# Reshaping an antibody against a BolA protein

We begin with an antibody Fv set against a bacterial BolA family transcriptional regulator, its heavy and light chains spread across the target's strands and nearby loops.

Here is the target: MDPSKIEKLIKQGLPGCTVDVQTDGQGHYEALVISSEFVGLRSLRRHQLVYQTLDGLVGTDIHALALKTLTPEEQKAAD

And here is the starting design: VH: QVQLQQSDAELVKPGASVKISCKASGYTFTNSRIHWVKQKPEQGLEWIGYINPKNGGTKYNEKFKGKATLTADKSSSTAYMQLNSLTSEDSAVYFCKMGFSPYWGQGTTLTVSS VL: DIVMTQSQKFMSTSLGNRVSVTCKASQNINNYLAWFQQKPGQSPKTLIYSASNRFSGVPDRFTGSGSGTDFTLTINNVQSEDLAEYFCQQYSRSPYTFGGGTKLEIK

Folding the sequences together gives this model.
């Protein structure tokens, strides 16, 4: 699956987020998602929000998806 | 089949520069960051930085800023690392690897000898 | 920088045994941890991502566990081909630092 298609679905489900999706072409994907909606949420809840945007694709077209979920403030601190 | 083929071993003198290549095949080059890793004999691994071939964006370990310059050529599906002002401390094996994947290049041995 | 500590530099075991390689982060890295295997004379191979997820083709006798600061790679039913050095790496915060490595020897 084209990573830009995955990016589009995440952006539709989390408006205003920044997303970057990478793949090895072997069904393994990594998504970096930066959203203010993650403020006050632990990693598990943030990941659930991202998975909800991809309804039905994880486990079928997406064999493995690793998530890194940051708030905008967390991204600045990680720089 | 995914492959990262690195350029041959280099023997160079202190003060020189070298450019190591990492040619990618078997996947869409712009879909994965390329990371660079240094391994010295009997020492651990050090992350140098990455390049995103999609847009040319880079991130560096501060330790390697000024030492390493990462570039990518989409037309040849090749990532490059240039190392400047070489000293004996730069003697190591250098790997490229895909960001999120099991695939690593075979390594390029750099020997800096006076 | 986040320091990754693998307290055991060497481990020795027998075929069929279970061995655990530990990795400790100097601060919380959530699950942003990978495990690598490097066999003698070879380049590294990534085994585990997100602390516990195996890449395709990695035997299920390799399991990763932990979150936060304490992480473990467990090898069940050790095989002769598992003779290697094992490294952890955090990718939570740049620079993405590695542990010092643990060399597994098989008697």
């Amino acid at each position: 699956m084209d990573p830009s298609k995955i990016e589009k679905l995440i952006k539709q489900g989390l408006p205003g987020c920044t997303v970057d999706v990478q793949t090895d072409g072997q069904g393994h994907y990594e998504a970096l998602v930066i959203s203010s909606e993650f403020v006050g949420l632990r990693s598990l809840r943030r990941h659930q929000l991202v998975y909800q945007t991809l309804d039905g694709l994880v486990g079928t077209d997406i064999h493995a998806l690793a998530l890194k979920t940051l708030t905008p403030e967390e991204q600045k601190a990680a720089d | 089949q995914v492959q990262l083929q690195q350029s041959d071993a280099e023997l160079v003198k202190p003060g020189a520069s070298v450019k190591i290549s990492c040619k990618a095949s078997g996947y869409t080059f712009t879909n994965s960051r390329i990371h660079w890793v240094k391994q010295k004999p009997e020492q651990g691994l050090e992350w140098i930085g990455y390049i995103n071939p999609k847009n040319g964006g880079t991130k560096y370990n501060e330790k390697f800023k000024g030492k390493a310059t990462l570039t990518a050529d989409k037309s040849s599906s090749t990532a490059y690392m240039q190392l400047n002002s070489l000293t004996s401390e730069d003697s190591a094996v250098y790997f490229c690897k895909m960001g999120f994947s099991p695939y690593w290049g075979q390594g390029t041995t750099l020997t800096v000898s006076s | 920088d986040i320091v990754m500590t693998q307290s055991q530099k060497f481990m020795s075991t027998s075929l069929g045994n279970r061995v655990s390689v530990t990795c400790k982060a100097s601060q919380n890295i959530n699950n942003y941890l990978a495990w690598f295997q490097q066999k003698p004379g070879q380049s590294p191979k990534t085994l585990i991502y997100s602390a516990s997820n195996r890449f395709s083709g990695v035997p299920d006798r390799f399991t990763g566990s932990g979150s936060g600061t304490d992480f473990t790679l467990t090898i069940n039913n050790v095989q002769s081909e598992d003779l290697a050095e094992y490294f952890c790496q955090q990718y939570s915060r740049s620079p993405y630092t590695f542990g010092g490595g643990t060399k597994l020897e098989i008697k």

The prefixes H: and L: mark the antibody's heavy and light chains, and unprefixed residues belong to the target. Numbering runs sequentially along each chain. Every structure and every shift in binding we discuss is computed, not measured.

On the heavy side, H:N31 pairs backbone to backbone with T23, H:R33 forms a salt bridge with D20, and H:F100 lies against H28, Y29, E30 and A66. The light chain gathers around K68 and reaches toward A77 and A78. Each candidate is built on the best design so far, the parent sequence, and compared with it.

## K68 and the outlying E7

Our first candidate combines H:S32Y, L:Y32F, L:Y91E and L:R93I. H:S32 grazes Q22 and T23, both tyrosines engage K68, L:Y32 also bonds to the T69 backbone, and L:R93 holds A77 and A78. Consider this set, which is predicted to worsen binding greatly. No reliable placement of the antibody emerges. Removing hydrogen-bonding groups may contribute, but we cannot single out a change.

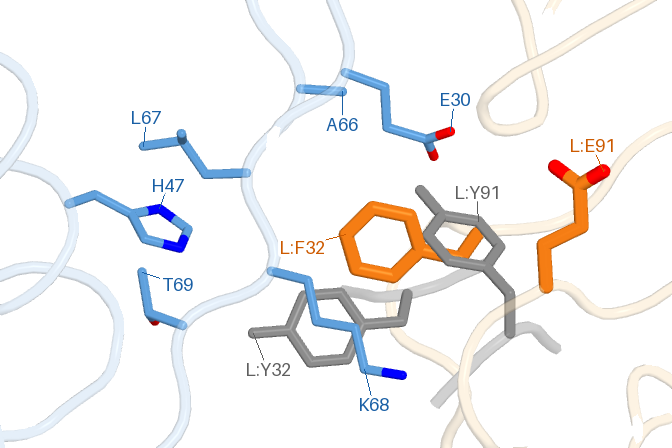
L:Y32F and L:Y91E are shown near E30, K68 and T69, with old side chains gray, new ones orange and target residues blue. Here and below, any dashes link polar atoms that lie close in one sampled model; some don't hold up in repeat predictions, and the text doesn't count them.

Next is H:K54H, at a lysine that forms a salt bridge with E7. The computed outcome is a loss of binding. The histidine finds no lasting partner, and H:V2 and H:Y103 lose their contacts around D24 and Q26. Shorter and mostly neutral, histidine probably cannot replace the charge pair.

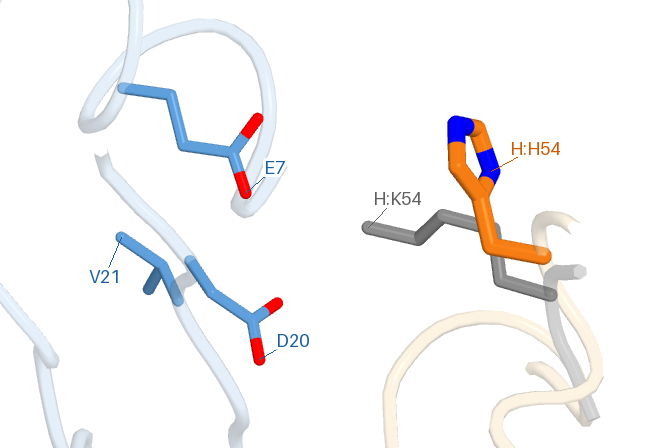
H:K54H is shown with E7, D20 and V21.

## The surface around E30 and A66

Now take H:F100H, H:Y103R, L:Y32F and L:F55E. H:F100 covers the patch around E30, H:Y103 rests against D24 and Q26, L:Y32 meets K68 and T69, and L:F55 touches H28. The prediction flags a possible large loss of affinity. The complex is too uncertain for us to read contacts, though trading several aromatic rings for polar groups plausibly strips away useful packing.

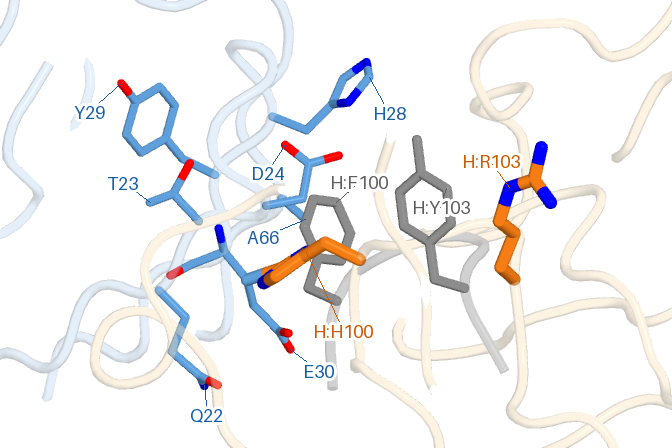
H:F100H and H:Y103R appear with D24, H28, E30 and A66.

We turn to H:F100Y with L:S50I, changing that same phenylalanine and a serine that only brushes A66. Due to this pair, the modelled interaction is undermined. L:I50 does settle against A66, and H:Y100 keeps Y29, E30 and A66, but it loses H28. The added hydroxyl may fit poorly, although the isoleucine could also be responsible.

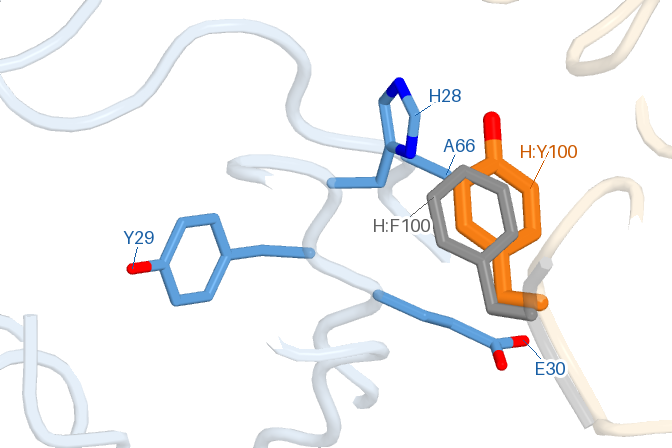
H:F100Y is drawn among H28, Y29, E30 and A66.

L:Y91W replaces a tyrosine whose backbone hydrogen-bonds to K68. Consider this change, which is expected to improve binding greatly. The backbone bond stays, while H:F100 gains a backbone hydrogen bond to E30 and contact with A64. The larger ring may help seat the neighbouring heavy-chain loop. We carry L:W91 forward in the parent sequence.

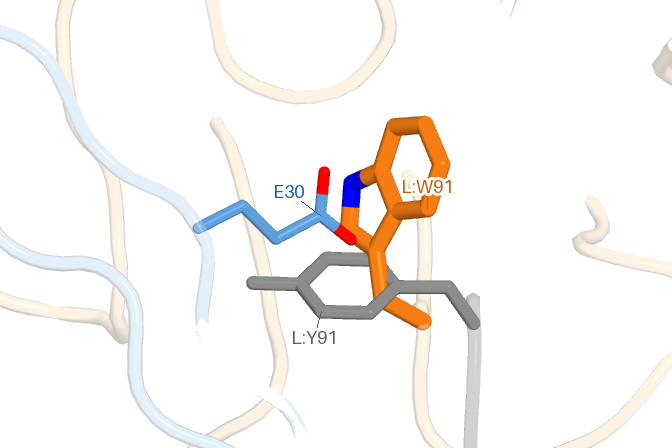
L:Y91W is shown beside E30.

## The stretch from D20 to Q26

This candidate brings H:R33Y, H:G99S, L:S94W and L:Y96R. H:R33 pairs with D20 and contacts Q22, H:G99 skims E30, L:Y96 skims K68, and L:S94 has no regular partner. The predicted outcome is a gain in binding, and all four join the parent sequence.

H:Y33 now hydrogen-bonds to D20 and keeps Q22, which H:S99 also bonds. L:W94 pairs backbone to backbone with A78, and L:R96 forms a salt bridge with E30. Together these probably outweigh the loss of H:F100's bond to E30 and of H:Y103's packing.

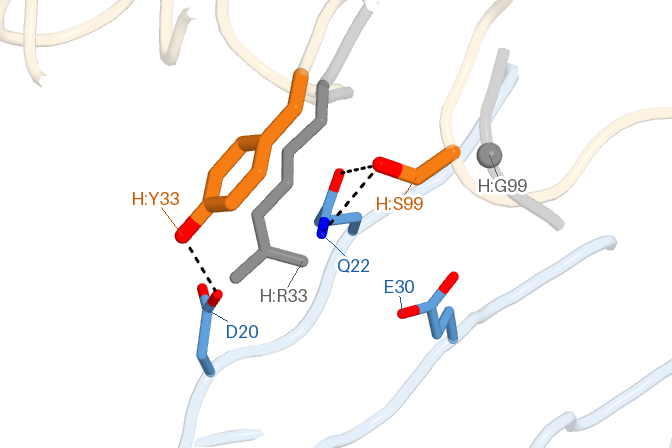
H:R33Y and H:G99S appear with D20, Q22 and E30.

Now come H:S32T, H:S101G, L:F55H and L:W94S. H:S32 lightly touches Q22 and T23, H:S101 bonds to and rests against D24, L:F55 meets H28, and L:W94 holds the A78 backbone. The model flags a possible steep drop in affinity. H:T32 gains a bond to Q22 and L:H55 keeps H28, but H:G101 hardly reaches D24 and L:S94 lets go of A78. Those losses may matter more than the new hydrogen bonds.

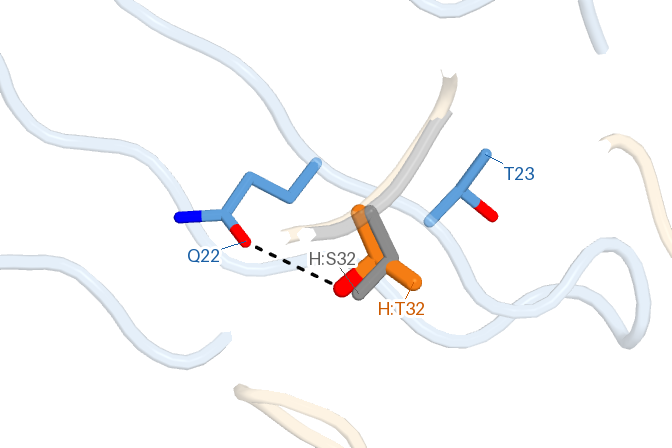
H:S32T is shown with Q22 and T23.

Next we have H:G26Y, H:N31I, H:S32I and H:Y103D. Of the old residues, only H:N31 is firmly engaged, with P3 and T23; the others graze the stretch from Q22 to Q26. Due to these changes, the predicted interaction is badly undermined. H:I31 retains the packing and H:I32 reaches D24, while H:Y26 and H:D103 find no partner. The backbone bonds from H:31 to T23 and H:Y33 to Q22 vanish, suggesting that the loop has slipped from its alignment with the strand.

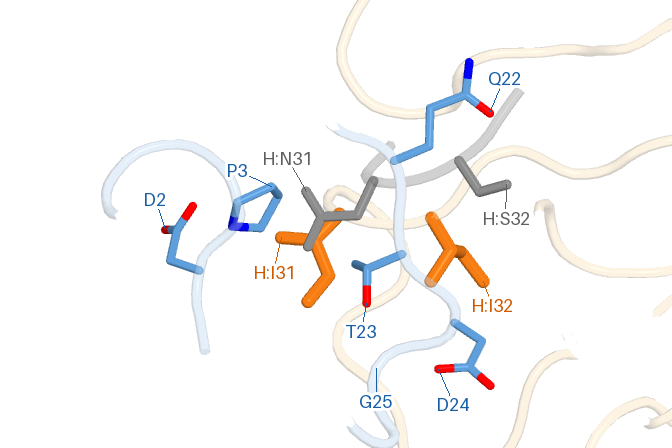
H:N31I and H:S32I are drawn with P3, Q22, T23 and D24.

## The light chain's aromatic face

L:Y32D and L:Y49S replace one tyrosine that meets K68 and T69 and another that spans A64, L65 and A66. Consider this pair, which is computed to worsen binding sharply. L:D32 makes a salt bridge with K68, but L:S49 is out of contact, L:R93 loses its bond to A77, and L:R96 loses its bridge to E30. A new charge pair apparently cannot make up for the broad surfaces of the rings.

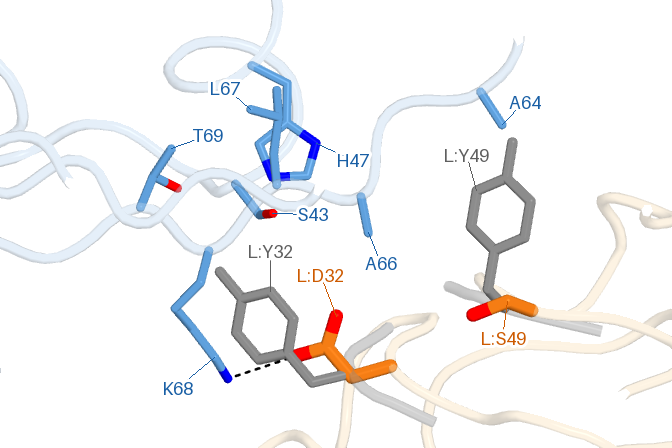
L:Y32D and L:Y49S appear with A64, A66, K68 and T69.

Take H:S32T, H:Y33R, L:F55H and L:W91Y together. H:S32 brushes Q22 and T23, H:Y33 holds D20 and Q22, L:F55 touches H28, and L:W91 by now lies along A66, L67 and K68. The expected outcome is a large loss of binding. H:T32 bonds to Q22 and H:R33 recovers the D20 bridge, but L:Y91 lacks the tryptophan's packing. L:R96 loses its E30 bridge and sits near the like-charged K68. Lost packing and repulsion are both plausible causes.

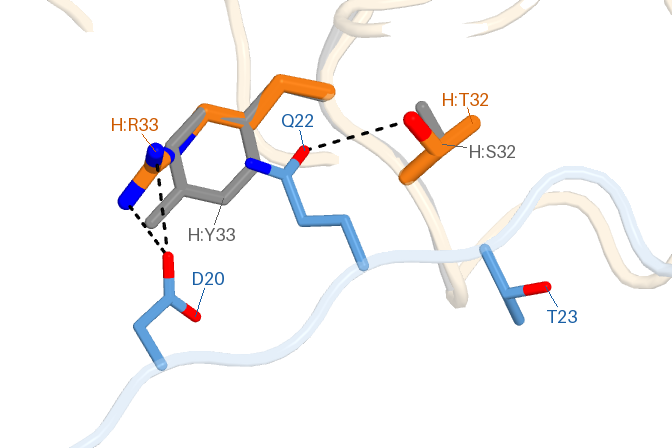
H:Y33R and H:S32T are shown with D20, Q22 and T23.

Now L:F55H comes with L:S92L. The phenylalanine rests against H28, and the serine's backbone bonds to K68. The prediction flags a possible affinity gain, and both changes enter the parent sequence. Each new residue keeps its predecessor's contact. Elsewhere, H:S99 switches from Q22 to E30, H:Y103 returns to D24 and Q26, and H:F100 leaves H28 and Y29. These mixed shifts do not clearly explain the gain.

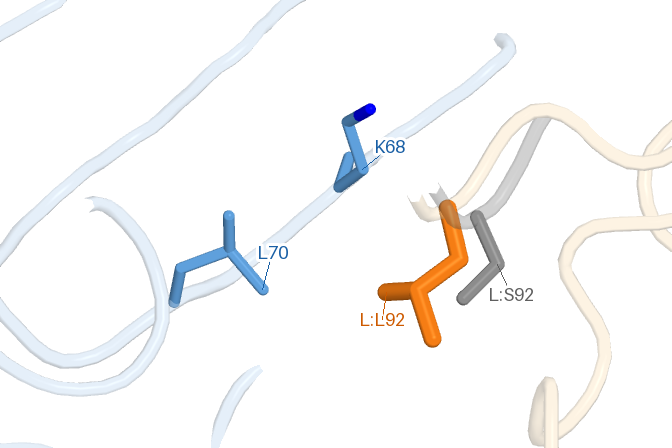
L:S92L is drawn beside K68 and L70.

## Between Q22 and E30

H:Y33A and H:S99V change the tyrosine on D20 and Q22 and the serine bonded to E30. Due to this pair, the computed interaction is weakened. H:A33 keeps only its backbone bond to Q22, H:V99 presses against Q22 and E30 without bonding, and L:R96 comes close to K68. The acidic side chains of D20 and E30 probably prefer hydroxyl partners.

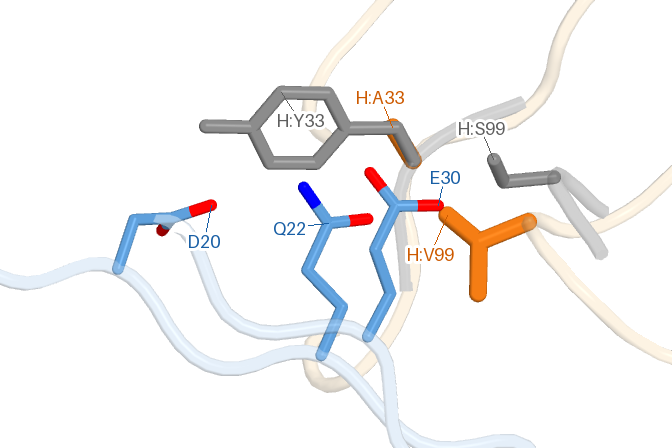
H:Y33A and H:S99V appear with D20, Q22 and E30.

Our next candidate has H:S32A, H:Y33R, L:H55F and L:W91Y. In order, the old residues graze Q22 and T23, hold D20 and Q22, touch H28, and cover A66 through K68. Consider this combination, which is predicted to worsen binding greatly. H:A32 and L:F55 keep similar contacts, and H:R33 bridges to D20. Again the packing at L:91 disappears and L:R96 approaches K68. That echo points toward the shared changes, H:Y33R and L:W91Y, without separating them.

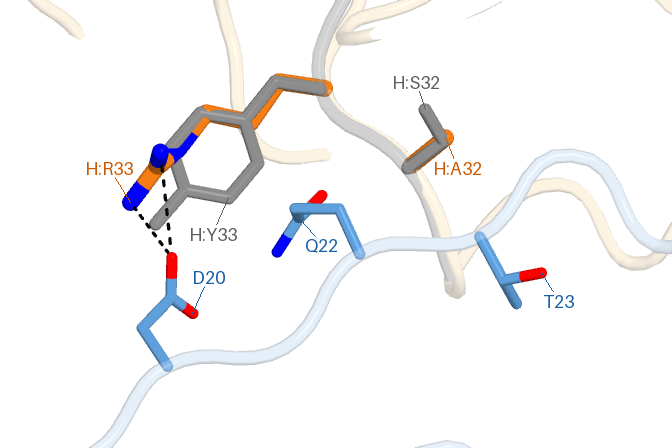
H:Y33R and H:S32A are shown with D20, Q22 and T23.

Here H:Y33A is paired with H:F100H. The tyrosine engages D20 and Q22, and the phenylalanine lies against E30 and A66. The modelled outcome is a loss of binding. H:H100 keeps both neighbours and adds a hydrogen bond to E30, but H:A33 retains only its backbone bond. L:R96 loses its E30 bridge and nears K68. Histidine may compete for E30, though the missing tyrosine could equally explain the result.

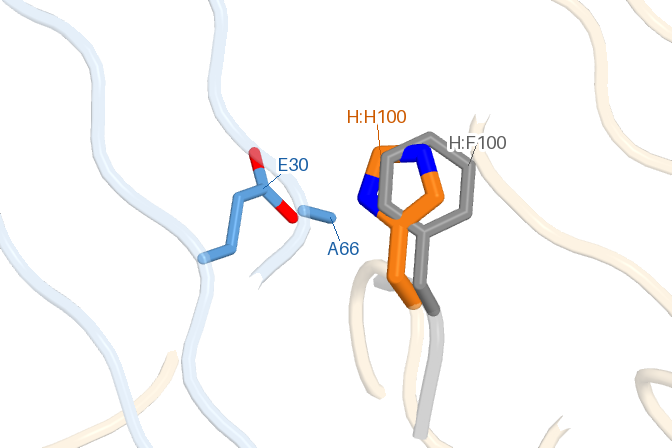
H:F100H is drawn with E30 and A66.

Then we have H:F100R alone, at the same ring over E30 and A66. The model flags a possible affinity loss. Arginine touches both residues yet forms no salt bridge with E30. H:S99 shifts from E30 to Q22, H:Y27 loses D24, and H:Y103 loses Q26. This spot seems to suit a flat, nonpolar ring, despite the nearby acid.

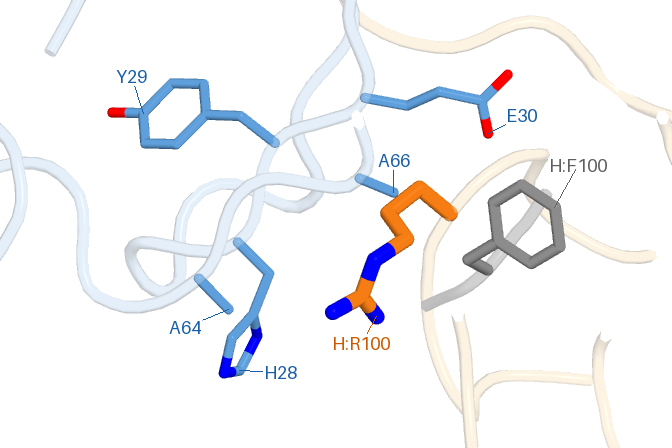
H:F100R appears among H28, Y29, E30, A64 and A66.

## The edge at P3 and D24

H:Y27E and H:N31Q replace a tyrosine resting on D24 and the asparagine that meets P3 and T23. Due to these changes, the predicted interaction is severely undermined. H:Q31 preserves the asparagine's contacts, but H:E27 disengages. H:T28 picks up D24 and G25, while H:K59 loses its bridge to D79. Putting an acid near the acidic D24 is a likely cause, although the pair does not isolate it.

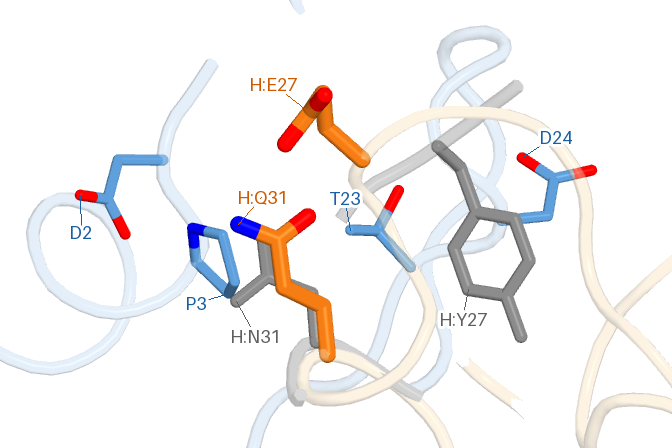
H:N31Q and H:Y27E are shown with D2, P3, T23 and D24.

## The whole interface

The best design is the candidate that adds L:F55H and L:S92L, on top of L:Y91W, H:R33Y, H:G99S, L:S94W and L:Y96R. It is predicted to bind far better than the start, and its interface is modelled with confidence.

Here is its sequence: VH: QVQLQQSDAELVKPGASVKISCKASGYTFTNSYIHWVKQKPEQGLEWIGYINPKNGGTKYNEKFKGKATLTADKSSSTAYMQLNSLTSEDSAVYFCKMSFSPYWGQGTTLTVSS VL: DIVMTQSQKFMSTSLGNRVSVTCKASQNINNYLAWFQQKPGQSPKTLIYSASNRHSGVPDRFTGSGSGTDFTLTINNVQSEDLAEYFCQQWLRWPRTFGGGTKLEIK

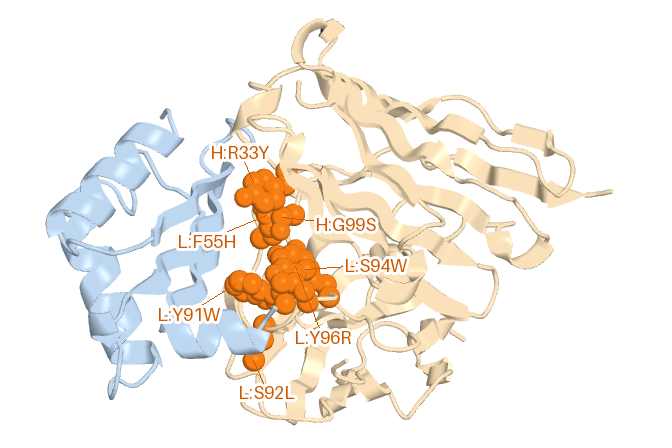
The final complex shows the target in pale blue and the binder in pale orange, with side chains that differ from the start as orange spheres.

So what does this target want? The predictions favor aromatic cover over the strand from A64 to K68. Single changes support tryptophan at L:91 and phenylalanine at H:100, while grouped changes support tyrosines at L:32 and L:49. Around that core, they favor polar partners for the acids: hydroxyls at H:33 for D20 and H:99 for E30, and arginine at L:96, bridging to E30 and clear of K68. The favored design also keeps H:Y27 and H:S101 against D24, L:H55 against H28, and backbone bonds to Q22, T23, K68 and A78.

The predictions argue against swapping contacting rings for small or charged side chains, adding acids near D24, and disturbing the backbone pairing along Q22 and T23. They also prefer lysine to histidine at H:54, although its E7 bridge is absent from the final interface. Above all, they favor salt bridges that leave the aromatic packing in place.